Minibinder design against a Halieaceae ArsR/SmtB family transcription factor

The target is a metalloregulator ArsR/SmtB family transcription factor from Halieaceae.

Target sequence: MDAHQVFSVLANETRLRCLNLVLRYDEICVCELVDTLGISQPTVSKALSALKQAGILADRRDARWTYYRKNPAMPEWIGAIVSSTLRHLRHLEPYRGDSDRFVPQMAMGGGGKCAV

Starting binder: MTVVEELREAIRETEALLAEYEGTDQRRHINHFRAVIRVGKVQLDDLAEAREAYREAGAAERAAALREVRRLERRIRTFIRLNRESFRRILAAQ

Here is the predicted structure of the unmutated complex.
């Protein structure tokens, strides 16, 4: 993926919100993102798919759950751009608030939201 | 105990639970314990960074830096409480 495509993918607030949480916490279930962001699952899934297609995120399935994490094959120069951007964004809204609201799924007392 | 000591203890307790469950088919619990450990470690790093910023703050920045430290301490205490409640529910179902 060339530089224009990387910046084009990152020029989207929903994608940046997803990316911030995934990279802060190493690995996040899709439903945890849906719950934290308050954005519909189709919209979150589309944002994550775009980040995966860009080679920024990788996914794995574990039974009914889909998890996203940093792509271990992500080129180092893309990683530097993402890291520098998120270091700044984590202190700004809505990204700071997203981090404040994040709770691992089972700590919320419900088990149904991460069921696909 | 300090909030840092409490969080480190909560992480260690969760790591012990994870070790008991790894190798079983209880994948949802395993994934949850891993998530708790990951979030807890990030919170330790965030608090350490905020405390360093407070120590280095000039007069204009000092009140905001302290508010950030206090905010993170409150979030950590809530995190610990919610996870202890979830562990009690998980263990009671055994």

All structures and outcomes here are computed predictions, and none is an experimental measurement.

1. The candidate with R27Q, R38L, R71H and I90T underperforms the starting design by a wide margin in silico. It cannot be placed reliably on the target. In the starting binder, R27 and R71 form salt bridges with target D62 and D100, and R38 hydrogen-bonds to the backbone of target Y25 and E27. Removing three arginines together plausibly costs too much polar anchoring.

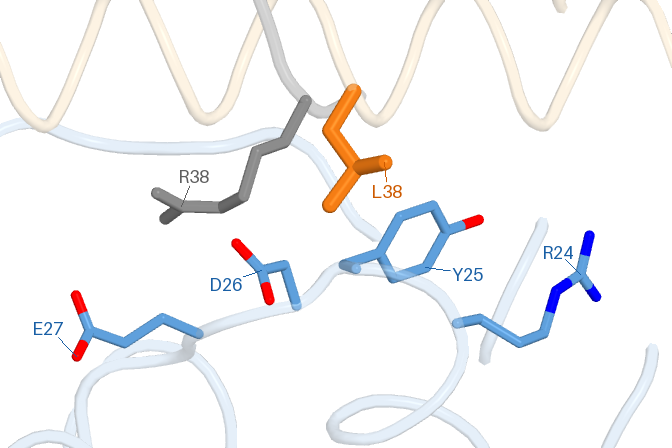
R38L beside target R24, Y25, D26 and E27, with the old side chain gray, the new one orange and target residues blue. Throughout, dashed lines are the polar contacts of just the one model drawn; the text goes by what most predictions agree on, which may be fewer bonds.

2. R28E, R75K, L82A and N83D together are inferior by the score. Binder E28 still lies against target W65 and adds a salt bridge to target R64. Binder K75 pairs with target D100 but keeps only one of the arginine's backbone partners, target S99. Binder positions 82 and 83 lose their faint contact with target A107. The new charge pairs evidently do not offset the losses.

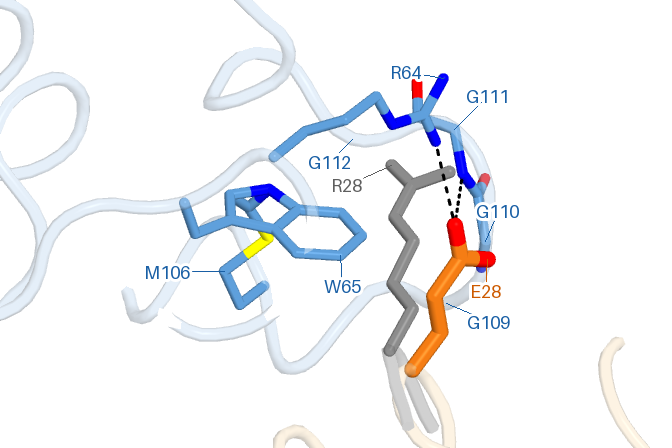
R28E near target R64, W65 and M106.

3. With A35Y, V36T, E68D and L82F, the candidate heavily underperforms in silico. No dependable binding mode emerges. The incumbent's small, nonpolar A35 and V36 rest on target P104, where a bulky ring or a hydroxyl may fit poorly. Shortening binder E68 could also strain its salt bridge to target R96.

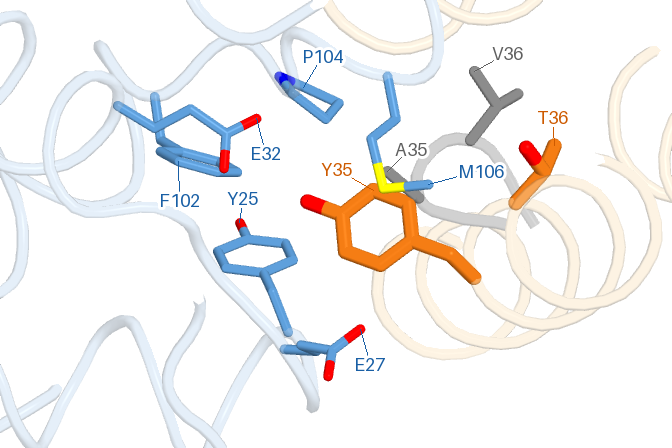
A35Y and V36T near target F102, P104 and M106.

4. R75L alone outperforms the incumbent in silico and is carried forward. On binder helix 3, the arginine hydrogen-bonds to the backbone of target S99, D100 and F102. Leucine gives up those bonds but still packs against D100, while binder S86 gains contact with target A107. A compact nonpolar side chain may suit this spot because it is less costly to shield from water.

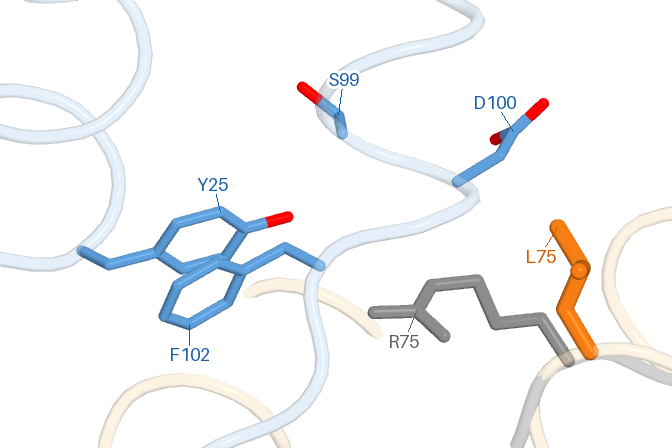
R75L beside target Y25, S99, D100 and F102.

5. H32M is far inferior by the score. The histidine, on binder helix 2, lies against target P104, M106 and A107 and hydrogen-bonds to the M106 backbone. Methionine touches target G109 instead, and the binder shifts, losing the hydrogen bond from its N31 to target R60. A polar ring seems to hold this arrangement better than a flexible, nonpolar chain.

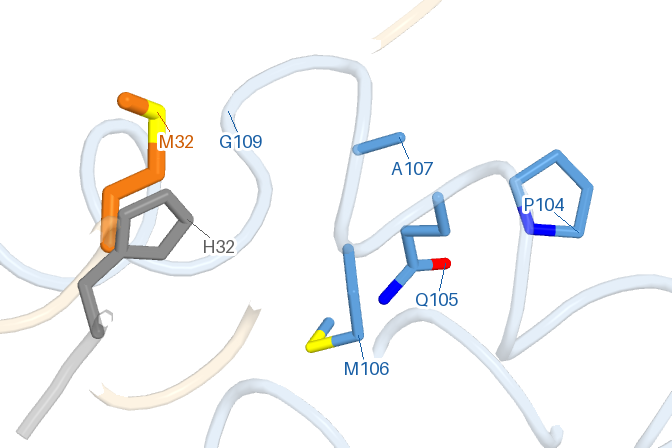
H32M near target P104, M106, A107 and G109.

6. The pair R28N and V42M underperforms badly in silico. Binder N28 keeps target W65 but no longer reaches M106, while binder M42 touches target R24 and Y25 just as valine does. Binder N31 also loses its bond to target R60, and binder V39 loses target F102. Either mutation could be disturbing the seating of helix 2.

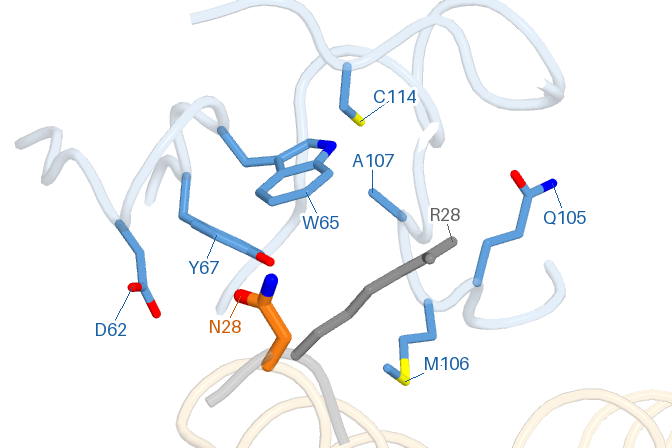
R28N near target D62, W65, Y67 and M106.

7. E6Q, Q26K, A59G and F87H give a candidate that is superior by the score, and it becomes the incumbent. These binder positions lie in helix 1, two loops and helix 3, and none touches the target consistently before or after. The contacts do not explain the gain.

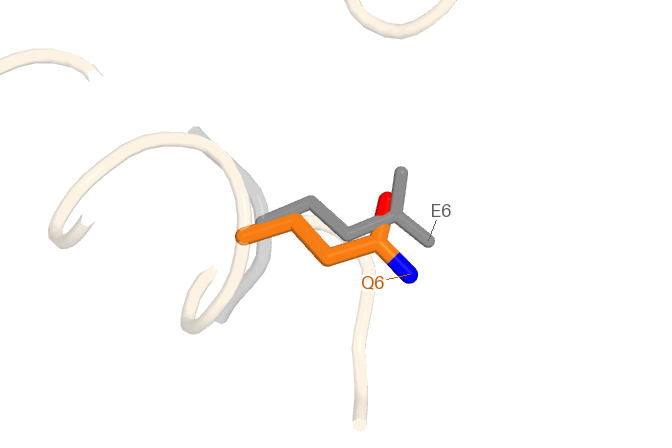
E6Q, with no target residue close enough to draw.

8. R28L with V39I performs about level with the incumbent in silico and is not kept. Binder L28 retains target W65 but drops the arginine's hydrogen bond to target Q105. As the binder shifts, its I39 trades target P104 for V103 and M106, and its L75 and F79 also reach V103. Binder H29, N31 and H32 each lose some packing, so gains and losses may cancel.

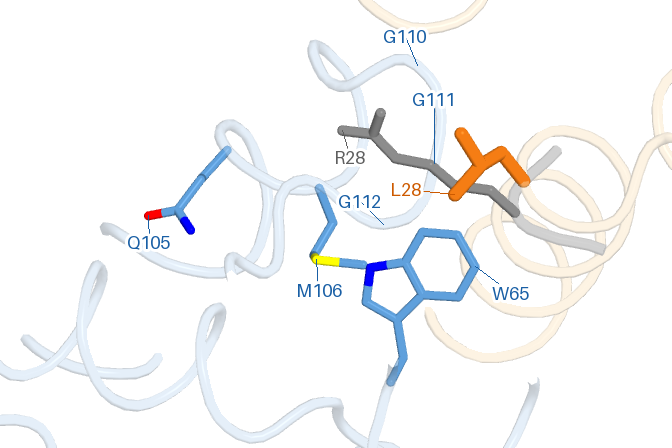
R28L near target W65, Q105 and M106.

9. The single mutation E68R is markedly inferior by the score. The model finds no convincing placement for the binder. The glutamate on binder helix 3 forms a salt bridge with target R96, which already has binder R71 nearby. Reversing the charge would bring three arginines together, and repulsion is the likely cause.

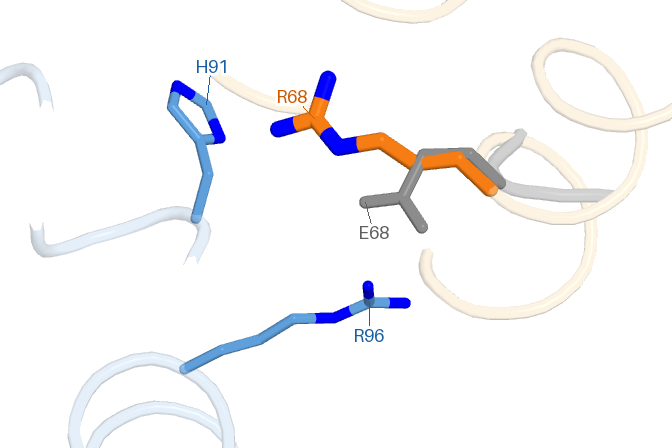
E68R, overlaid on the earlier pose, near target H91 and R96.

10. Combining R28I, V42S, E49M and E68Q yields a candidate that greatly underperforms in silico. Its position on the target is unresolved. The mutations remove the binder's acidic partners for target R90 and R96, put a small polar residue against target R24 and Y25, and replace the arginine lying on target W65. Lost charge pairing is a plausible cause, though it is not isolated.

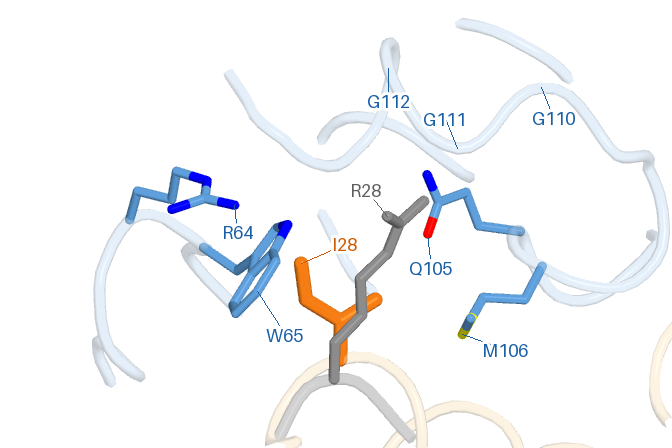
R28I, overlaid on the earlier pose, near target W65, Q105 and M106.

11. By the score, R38Y with V42W is much inferior. No reliable complex is predicted. In the incumbent, these residues sit one helical turn apart and together cover target R24 through E27. Two large aromatic rings may crowd that patch, and tyrosine is unlikely to reproduce the arginine's hydrogen bonds to the target backbone.

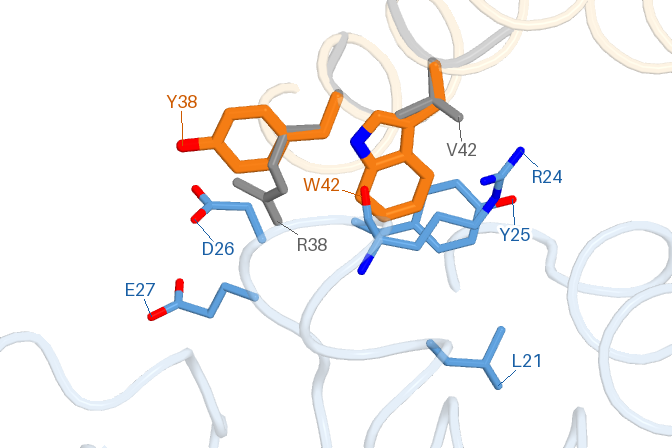
V42W and R38Y, overlaid on the earlier pose, near target R24, Y25, D26 and E27.

12. Y54L with N83R outperforms the incumbent by a wide margin in silico, and both are carried forward. Binder position 54 has no lasting target contact in either form, and the new R83 only grazes target A107. The binder resettles, however: its V39 gains target V103 and M106, and its Q43 gains V103, while its H32 leaves target P104 and M106. The benefit may come indirectly from this repacking, and neither mutation can be credited alone.

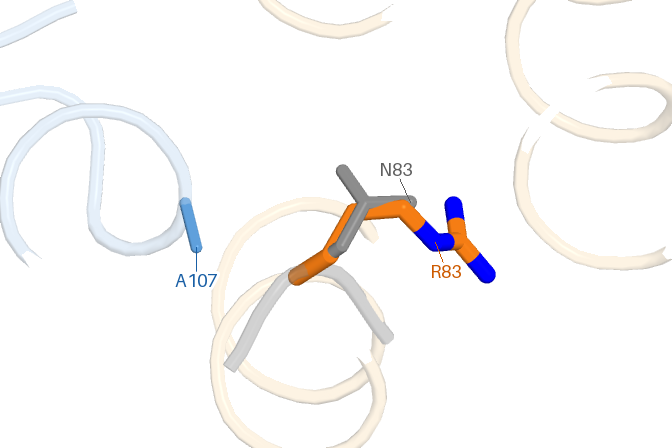
N83R beside target A107.

13. The candidate carrying V36M and Q43R is far inferior by the score. Binder V36 only brushes target M106, whereas methionine packs against target P104. Binder position 43 gives up target V103 for hydrogen bonds to Y25 and the S99 backbone, which puts its new positive charge near target R24. The binder moves, and its V39 and L75 also lose V103. Repulsion and lost nonpolar packing probably outweigh the added bonds.

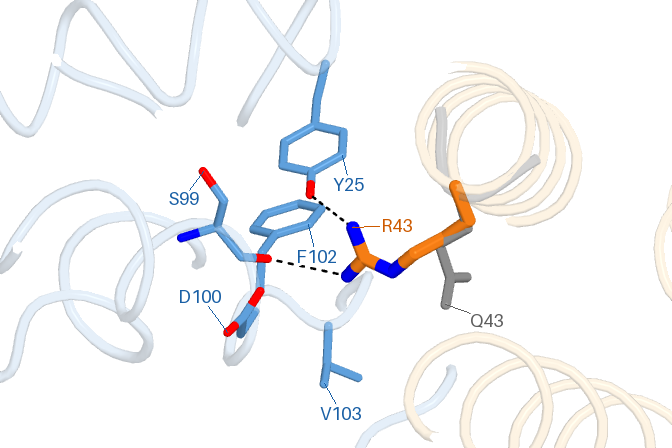
Q43R near target Y25, S99 and V103.

14. R38H on its own severely underperforms in silico. The binder's arginine hydrogen-bonds to the backbone of target Y25 and lies against target D26. The histidine makes no lasting contact, and the binder is repositioned. Arginine's reach and positive charge probably suit this acidic target loop better than a short, mostly neutral ring.

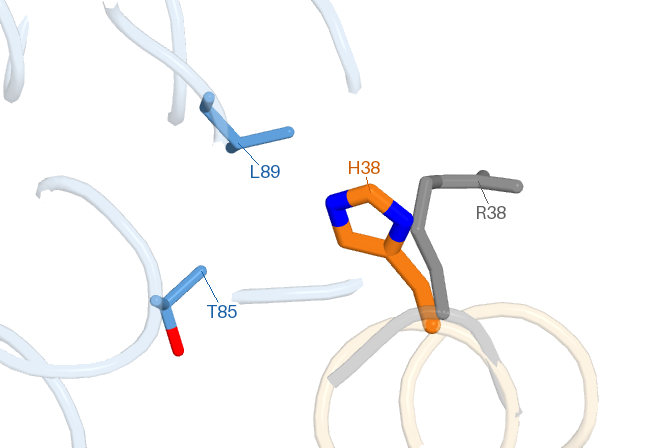
R38H near target T85 and L89, with the old binder overlaid on the new pose.

15. E68S, R71L, L75S and I90W are together greatly inferior by the score. Binder positions 68 and 71 lose their salt bridges to target R96 and D100, though both new residues touch D100. Binder S75 exchanges packing on target V103 for backbone hydrogen bonds to D100 and R101, and binder W90 leaves target V116 to bond with the M108 backbone. The binder shifts, breaking its R27 salt bridge to target D62. The new hydrogen bonds appear to be poor substitutes for the charge pairs and nonpolar contacts.

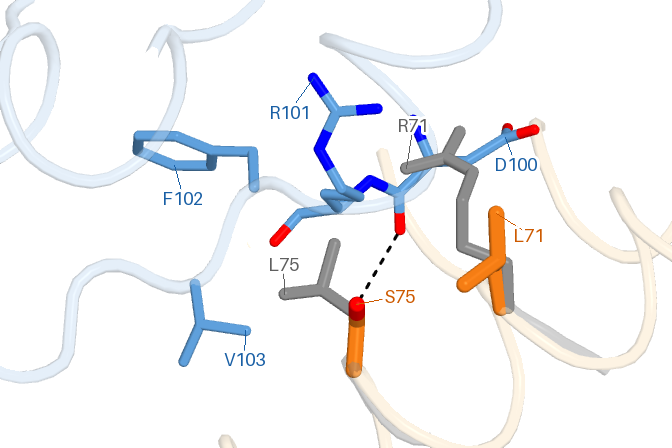
L75S and R71L near target D100, R101 and V103, with the old binder overlaid on the new pose.

16. A candidate with R38H, R83V, S86M and I90Y strongly underperforms in silico. Here binder H38 does engage, bonding to the backbone of target R24 and touching Y25 and D26, and binder V83 packs against target A107. But binder M86 loses the serine's hydrogen bond and packing with target M108, and binder Y90 loses target V116. Since R38H is also costly alone, it may account for much of the drop.

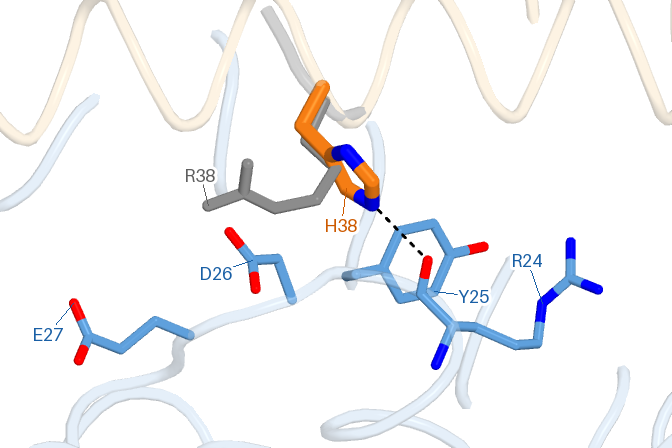
R38H beside target R24, Y25, D26 and E27.

The best design overall is candidate 12, which carries E6Q, Q26K, Y54L, A59G, R75L, N83R and F87H. It far outperforms the starting design in silico, and its interface is predicted with confidence.

Final binder: MTVVEQLREAIRETEALLAEYEGTDKRRHINHFRAVIRVGKVQLDDLAEAREALREAGGAERAAALREVRRLERLIRTFIRLRRESHRRILAAQ

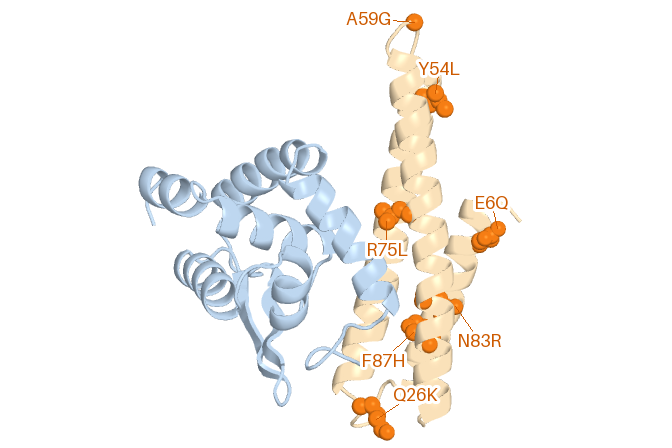
The final complex, with the target pale blue, the binder pale orange and side chains that differ from the start as orange spheres.

The predictions favor a binder that meets this target with helices 2 and 3, using matched charges around a nonpolar patch. Single mutations support arginine at binder position 38 for target Y25 and D26, glutamate at 68 for target R96, and leucine at 75, which ends up against target V103. Histidine is also preferred to methionine at binder position 32, though that comparison precedes its move to target V116.

The other preferences rest on the modelled interface and on grouped mutations. Binder R27, D46, E49 and R71 pair with target D62, R24, R90 and D100, respectively, while binder N31 hydrogen-bonds to target R60, D62 and Y67 and binder R28 lies on target W65. Compact valines at binder positions 39 and 42 cover target Y25. Binder V39, Q43, L75, F79 and L82 pack along target V103 through M108, with binder S86 bonding to the M108 backbone and I90 touching target V116.

The predictions disfavor added positive charge near target R96 and, less certainly, R24. They also weigh against replacing binder R38, enlarging binder positions 35, 36 or 42, and trading salt bridges or V103 packing for scattered hydrogen bonds.